Refining a nanobody against peptide deformylase

The starting design is a nanobody, a single antibody domain, modelled against a patch of beta strands on peptide deformylase. Residues are numbered sequentially along each chain, with no antibody numbering scheme.

Target sequence: MLRQKAVEVTTVTAEIHELAKEMLETMHVEGGVGLAAEQVGRTERMFIVDIPVDSDVGDDGVRENPAVDMPLVFINPKITGHTDDVQIGPEGCLSFPDIFANVERWYEVDAQYIDLDGFPKTIHAKGLLARAIQHELDHLNGILLVDRMSHVKKVALSGKLKRLVKETKKAL

Starting nanobody: EVQLVESGGGLVQAGESLRLSCAASGSISSIDAMGWYRQPPGKQREGVAAIWNDGSTVYAESVKGRFAISKANAKNTVYLQMNSLRPEDTAVYYCKVLTPRGEYWGQGTQVTVSS

Here is the predicted structure of the unmutated complex.
């Protein structure tokens, strides 16, 4: 399941609208800024993003994405461009509780997607929004947080990962 | 820079038809989708119809069966055939072109449908 690629949405139905609503509620309960459909046990190629205004500021205190209204629902998203600038920052994953890693992401990306009305959209995103889009797209592509870690970080966490596997087996 | 030139708007009576066209010109390397949006008086802009490069289409529920979107790829032009017009179709209609790097919007054309 964790490495399964998401399935493209061919039609934006009432069921997709309900899925988006469920995902938004789940994300708010968990306190995140993004959520992919796989995290609620679904396979649809969609994720949501909801970045608070006070979290959408760079080091200079200036809003990075002032024209973007939250929340955003991304259906069949893809990255279509980026600048060369990168950012390094913390990311977590539900599949690895209590494990966080600093991950390098592009600072600015262009993405195309379908909105809840079924219409094609483009977004130019910076900073945390750009990080969230890249993170959630990894979920849709079956890419795990460990795949983004350095080798040294993976070794440092290997004992924790082995304990999680052992505890899961004992629970059977 | 991409320029969008819309035409075909105007004043018509309910039940009549109009055809909008929008030609894209300028520095265009590729077009992924083209479409029409509208802003009714006192309301937010809403999607009307869109067509992808592969010819697949989407329509807002309120216009399905009455409006038809089409394109002429060689001219980078999108058309909106609007049949059986109703007063609620009154709006400024905007052309949109979607490329890998962004969205480009026309300046809009007024469509007014009198009862």
């Amino acid at each position: 399941m964790l490495r399964q690629k998401a399935v493209e949405v061919t039609t934006v139905t009432a069921e997709i609208h309900e899925l988006a609503k469920e995902m938004l509620e789940t994300m708010h309960v968990e306190g995140g800024v993004g959520l992919a459909a796989e995290q609620v046990g679904r396979t649809e190629r969609m994720f949501i993003v909801d970045i608070p205004v006070d979290s959408d500021v760079g080091d200079d205190g200036v809003r990075e994405n002032p024209a973007v209204d939250m929340p955003l629902v991304f259906i069949n998203p893809k990255i279509t461009g980026h600048t060369d600038d990168v950012q390094i920052g913390p990311e977590g994953c539900l599949s690895f509780p209590d494990i966080f890693a600093n991950v390098e992401r592009w600072y600015e990306v262009d993405a195309q997607y379908i909105d809840l009305d079924g219409f094609p959209k483009t977004i130019h995103a910076k900073g945390l929004l750009a990080r969230a889009i890249q993170h959630e797209l990894d979920h849709l592509n079956g890419i795990l947080l460990v795949d983004r870690m350095s080798h040294v970080k993976k070794v440092a966490l290997s004992g924790k990962l082995k304990r999680l596997v052992k505890e899961t087996k004992k629970a059977l | 820079e991409v320029q969008l030139v819309e035409s075909g708007g105007g004043l018509v009576q309910a039940g009549e038809s109009l055809r909008l066209s929008c030609a894209a010109s300028g520095s265009i390397s590729s077009i992924d989708a083209m479409g029409w949006y509208r802003q009714p008086p006192g309301k937010q802009r809403e999607g009307v119809a869109a067509i992808w490069n592969d010819g697949s289409t989407v329509y807002a529920e309120s216009v399905k069966g009455r409006f038809a979107i089409s394109k002429a790829n060689a001219k980078n032009t999108v058309y909106l055939q609007m049949n059986s017009l109703r007063p609620e179709d009154t709006a400024v209609y905007y052309c949109k072109v979607l490329t890998p790097r962004g969205e480009y919007w026309g300046q809009g054309t007024q469509v007014t449908v009198s009862s």

The nanobody gathers around the target's Phe119 and Pro120. From its second binding loop, CDR2, Ala50 touches both, Trp52 lies against Ile114 and Pro120, and Val58 rests on Gly118. Tyr37 of the framework meets Phe119. In CDR1, Ala33 touches Pro120 and Asp32 forms a hydrogen bond to the target's Gln112, while Leu98 of CDR3 lies along the target's Pro120, Lys121 and Thr122.

Each variant makes one change to the template, the best design so far. All structures and outcomes here come from a predictive model, and none has been measured at the bench.

Phenylalanine in place of the nanobody's Glu103 ranks far lower than the template. This CDR3 glutamate only grazes the target's Pro120 and Lys121, yet with phenylalanine the model cannot place the nanobody reliably. Such faint contacts do not explain so large a loss.

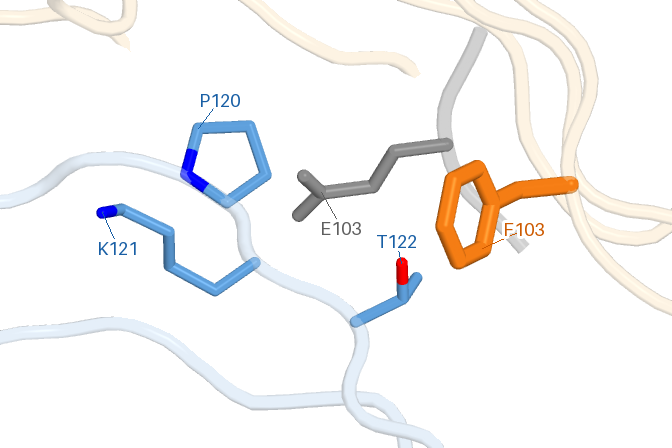
Phenylalanine (new side chain, orange) in place of Glu103 (old side chain, gray), with the target's Pro120, Lys121 and Thr122 in blue. Here and below, any dashes link polar atoms that lie close in one sampled model; the text follows the consensus of the predictions, so the two can differ.

Asparagine in place of Asp32 in CDR1 brings a large predicted loss. The aspartate lies against the target's Gln112 and hydrogen bonds to it, whereas the variant has no dependable docked position. Asparagine is nearly the same size but neutral, which suggests that the charged carboxylate, a stronger hydrogen bond acceptor, matters here.

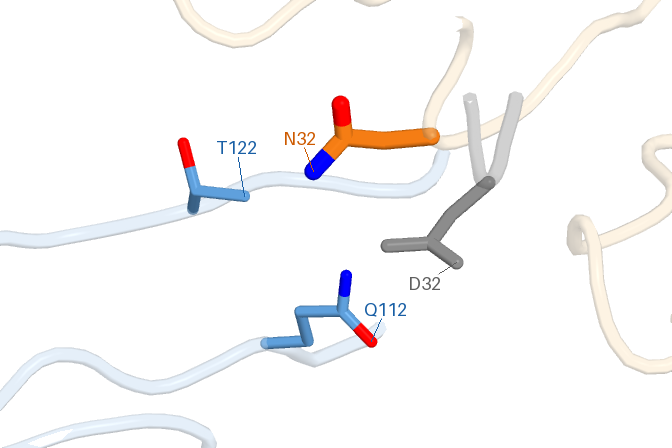
Asparagine in place of Asp32, shown with the target's Gln112 and Thr122.

With proline in place of Val58 in CDR2, the modelled interface deteriorates sharply. Valine covers the target's Gly118, where the absence of a side chain allows a close approach. The proline variant finds no convincing fit. Proline restricts the backbone and removes an amide hydrogen, so it may distort this part of the nanobody.

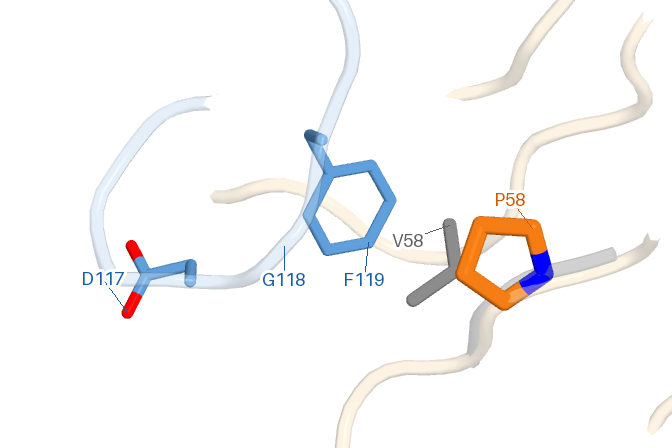
Proline in place of Val58, overlaid on the template's pose beside the target's Asp117, Gly118 and Phe119.

Methionine in place of Ala50 in CDR2 gives a predicted gain. Like alanine, it touches the target's Phe119 and Pro120, but its longer, flexible, nonpolar side chain probably fills the space against those two rings more fully. Elsewhere, the nanobody's Thr99 gains a backbone hydrogen bond to the target's Thr122, and its Ala33 loses contact with Pro120, so a small shift in seating may contribute. This variant becomes the template.

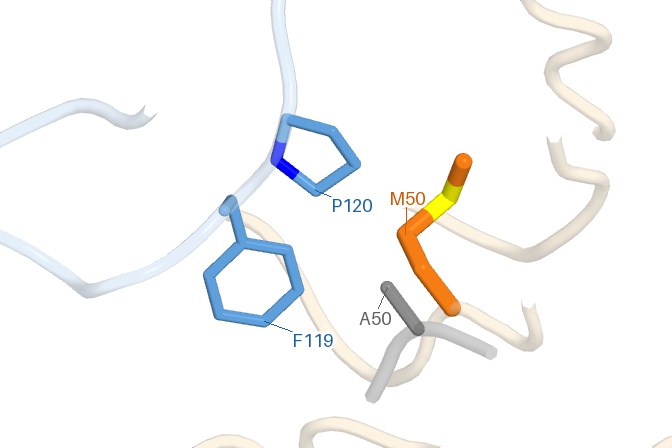
Methionine in place of Ala50, with the target's Phe119 and Pro120.

Valine in place of Thr99 in CDR3 is expected to make a much weaker binder. Threonine has backbone hydrogen bonds to the target's Gln112 and Thr122, and valine keeps only the first. The nanobody's Asp32 also loses its bond to Gln112, and its Leu98 leaves Lys121 and Thr122.

New contacts do not compensate: the nanobody's Tyr37 bonds to the backbone of Pro120, its Pro100 makes a backbone bond to Gln112, and its Val58 settles against Gly118. Valine has much the same shape as threonine, with a methyl for the hydroxyl, so the hydroxyl may help keep the loop aligned with the target's strands.

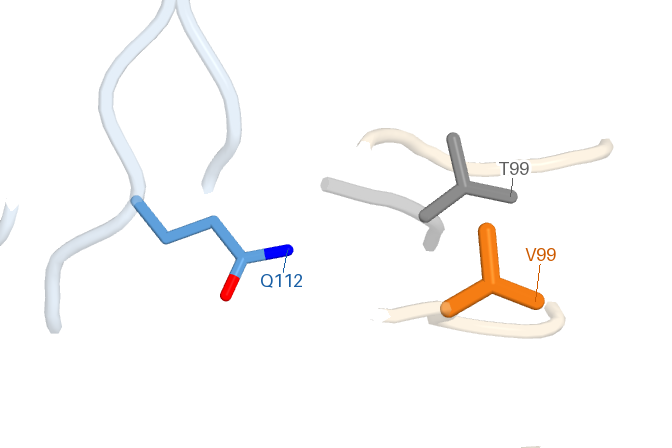
Valine in place of Thr99, shown with the target's Gln112.

Asparagine in place of Asp32, now on the template carrying Met50, again ranks far lower. Aspartate still hydrogen bonds to the target's Gln112 in this template, and the amide again leaves the docking uncertain. Whatever Met50 adds, it does not appear to offset the loss of the carboxylate.

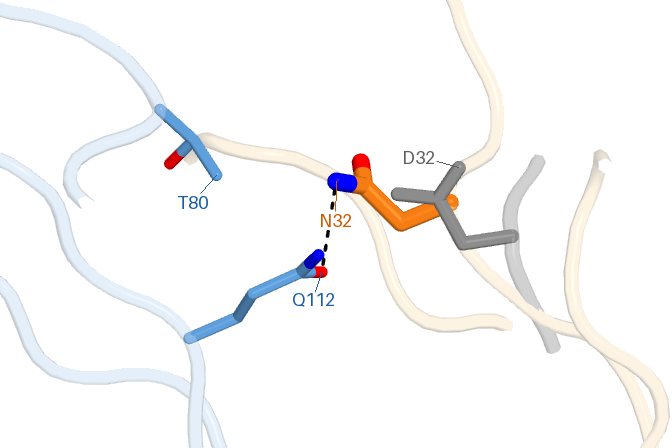
Asparagine in place of Asp32, with the target's Thr80 and Gln112.

Tryptophan in place of Glu103 makes the nanobody far less likely to bind, by the model. In the current template, the glutamate lies against the target's Thr122 and hydrogen bonds to its backbone. With tryptophan, no trustworthy complex emerges. The bulky indole cannot accept a hydrogen bond as a carboxylate does, a shortcoming it shares with phenylalanine and a plausible reason for the loss.

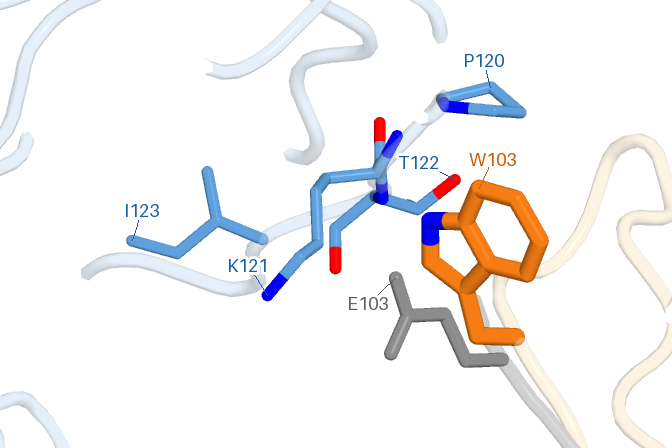
Tryptophan in place of Glu103, overlaid on the template's pose with target residues Pro120 through Ile123.

Glutamate in place of the nanobody's Asp32 produces a large predicted loss. Where aspartate bonds to the target's Gln112, the variant has no settled position from which to read contacts. Glutamate keeps the charge but is one methylene longer. Taken with asparagine, which keeps the length but drops the charge, it suggests that this site needs both properties together.

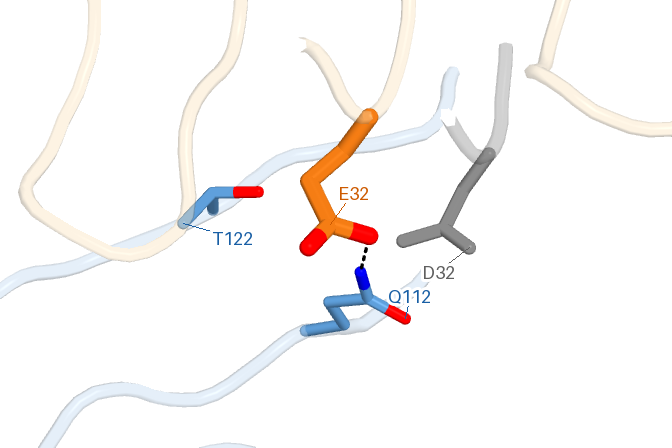
Glutamate in place of Asp32, beside the target's Gln112 and Thr122.

Asparagine in place of Pro100 in CDR3 ranks far below the template. The proline makes a backbone hydrogen bond to the target's Thr80, and without it the model is unsure where the nanobody sits. Any residue can offer a backbone carbonyl, so proline's likely contribution is the rigidity that holds this group in position.

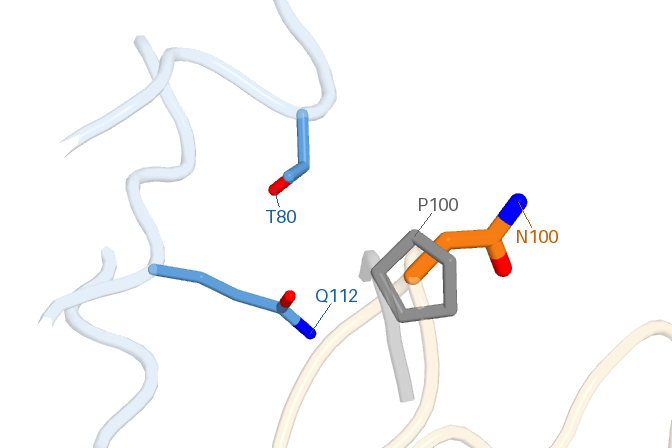
Asparagine in place of Pro100, superimposed on the template's pose with the target's Thr80 and Gln112.

With tyrosine in place of the nanobody's Met50, the modelled interface deteriorates greatly. Methionine nestles against the target's Phe119 and Pro120, while tyrosine yields no reliable arrangement. An aromatic ring might seem a natural partner for those residues, but it is broad and rigid, and this one has a polar tip. The space seems to suit something larger than alanine only if it can bend to fit.

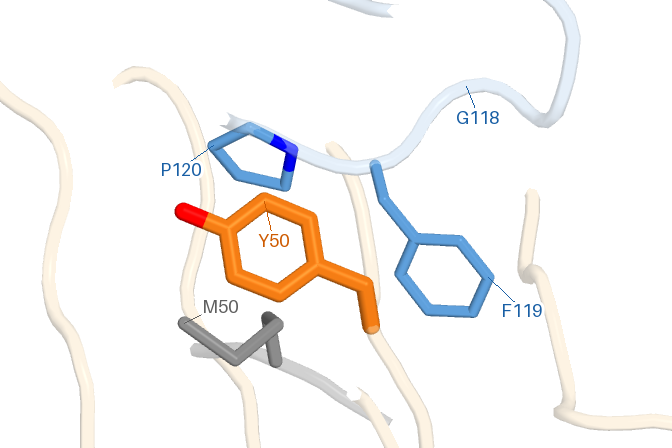
Tyrosine in place of Met50, with the target's Gly118, Phe119 and Pro120.

Asparagine in place of Leu98 in CDR3 ranks higher than the template. Leucine lies along the target's Pro120, Lys121 and Thr122, and asparagine trades that contact for a hydrogen bond to the backbone of Pro120. An available backbone carbonyl is probably better served by an amide donor than by a hydrocarbon.

The nanobody's Val58 also gains contact with the target's Gly118, and its Lys96 comes close to the target's Lys121. That pairing of positive charges is potentially repulsive, but the net result is still a predicted gain. The template now carries both Met50 and Asn98.

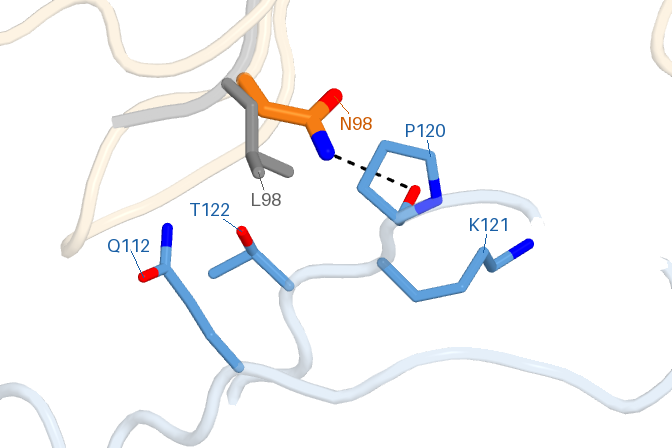
Asparagine in place of Leu98, with the target's Gln112, Pro120, Lys121 and Thr122.

Lysine in place of the nanobody's Glu103 is expected to give a far weaker binder. The glutamate still touches the target's Thr122 and bonds to its backbone, whereas the lysine variant cannot be placed with any assurance. Lysine's side chain cannot accept that bond, and it may add unwelcome positive charge near the target's Lys121.

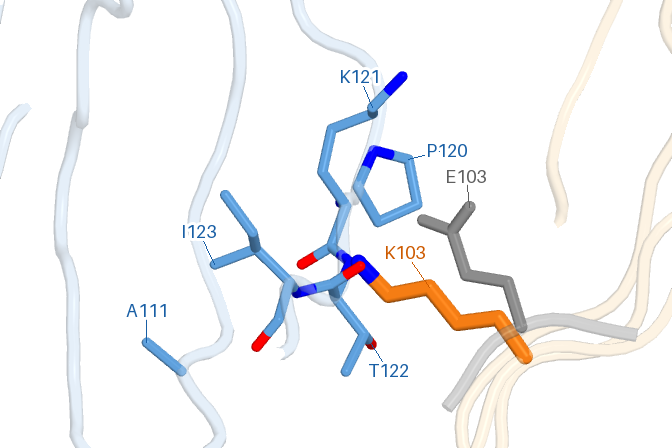
Lysine in place of Glu103, overlaid on the template's pose with the target's Ala111 and Pro120 through Ile123.

Lysine in place of Arg101 in CDR3 brings a large predicted loss. Arginine rests against the target's Gly81 and Asp110 and forms a salt bridge with the latter. Although lysine keeps the positive charge, the model no longer settles on a complex. Arginine's longer reach and flat guanidinium group, which can engage both oxygens of a carboxylate, may be what this site requires.

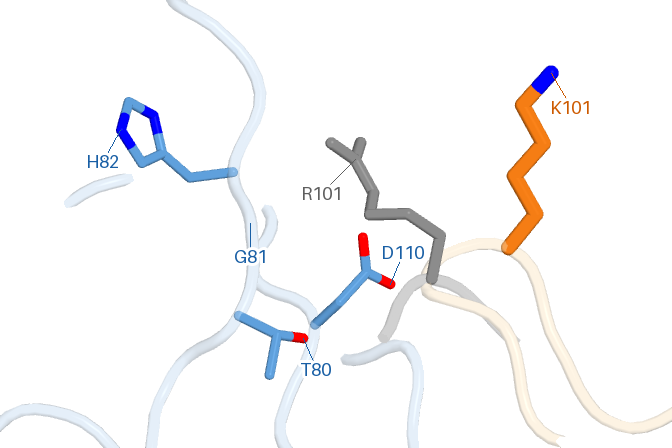
Lysine in place of Arg101, with the target's Thr80, Gly81, His82 and Asp110.

Threonine in place of Pro100 leaves the nanobody much less likely to bind, by the model. In this template, proline both touches the target's Thr80 and makes a backbone hydrogen bond to it. The variant's placement is too doubtful to assign contacts. As with asparagine here, opening the ring plausibly loosens a loop that works best when held in shape.

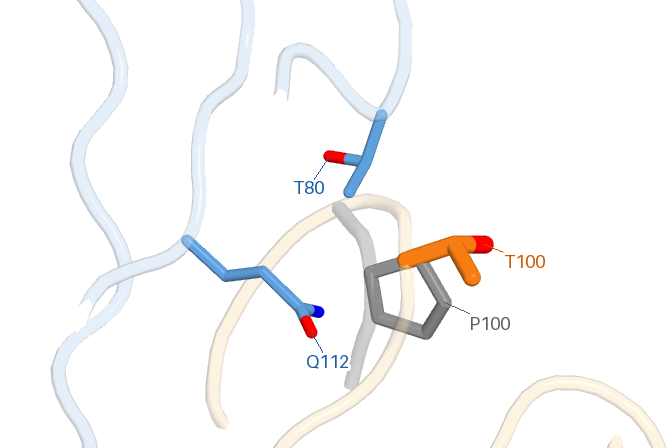
Threonine in place of Pro100, beside the target's Thr80 and Gln112.

Histidine in place of the nanobody's Glu103 ranks far lower. Glutamate's contact and hydrogen bond with the target's Thr122 give way to a poorly defined complex. Histidine can accept a hydrogen bond, but it is a ring and lacks a negative charge. Together with phenylalanine, tryptophan and lysine, it points to a preference for a flexible acidic side chain.

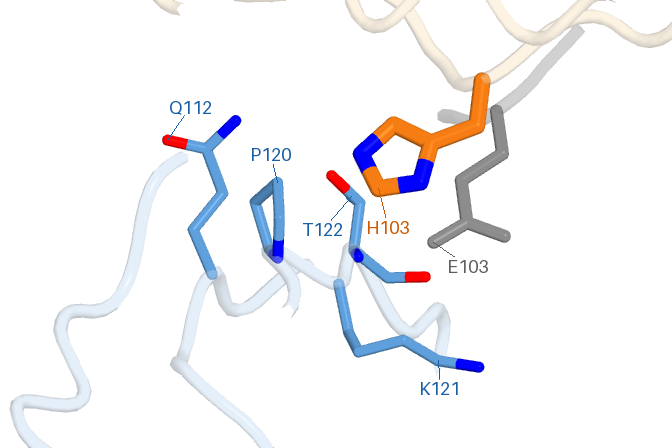
Histidine in place of Glu103, superimposed on the template's pose with the target's Gln112, Pro120, Lys121 and Thr122.

With serine in place of the nanobody's Arg101, the modelled interface deteriorates severely. Arginine covers the target's Gly81 and pairs with Asp110, while the serine variant has no credible docking. Short and neutral, serine presumably can do neither job. Since lysine also falls short, both the charge and the shape of arginine appear to count.

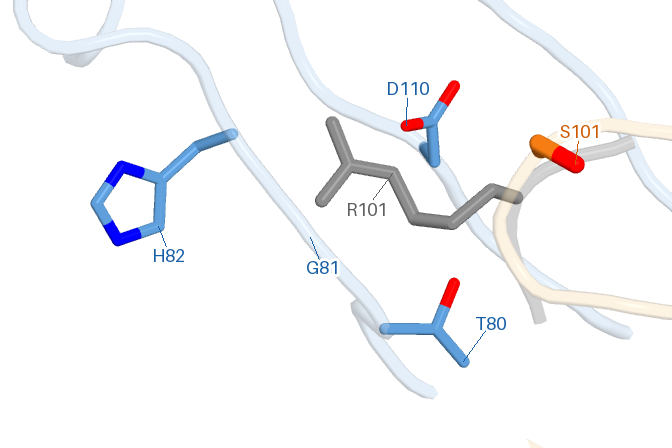
Serine in place of Arg101, with the target's Thr80, Gly81, His82 and Asp110.

The best design overall has methionine in place of Ala50 and asparagine in place of Leu98. It ranks far higher than the starting design, although the model is only moderately confident of its interface.

Final nanobody: EVQLVESGGGLVQAGESLRLSCAASGSISSIDAMGWYRQPPGKQREGVAMIWNDGSTVYAESVKGRFAISKANAKNTVYLQMNSLRPEDTAVYYCKVNTPRGEYWGQGTQVTVSS

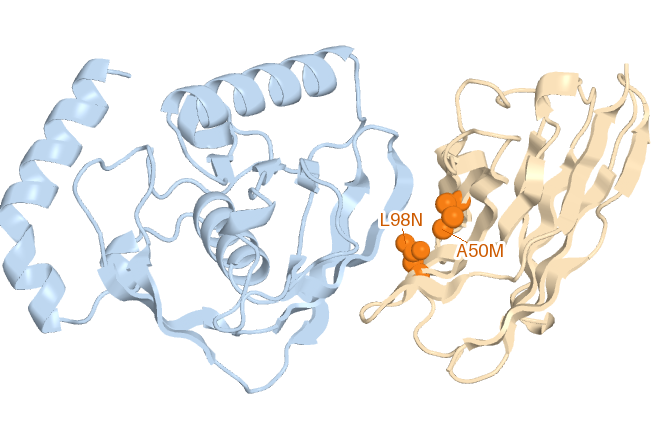
The whole final complex, with the target in pale blue, the nanobody in pale orange and the changed side chains, Met50 and Asn98, as orange spheres.

The predictions favor a binder that covers the target's nonpolar patch and meets the neighboring strands with well-placed polar groups. Against the target's Ile114, Gly118, Phe119 and Pro120, the nanobody presents Tyr37, Met50, Trp52 and Val58, though the two aromatic residues are untested. Position 50 does best with a flexible nonpolar side chain, and position 98 with a small amide that can bond to the backbone of Pro120.

Around that patch, the predictions favor keeping the nanobody's short acidic Asp32 for the target's Gln112, its Arg101 for Asp110, and its Glu103 for the backbone of Thr122. Its Thr99 and Pro100 bond through the backbone, yet their side chains seem to matter too, probably by shaping CDR3. The changes to avoid, by the model, are a rigid aromatic ring at 50, proline at 58, loss of the hydroxyl at 99 or the ring at 100, and a ring or positive charge at 103. Even close substitutes, such as asparagine or glutamate at 32 and lysine at 101, bring large predicted losses.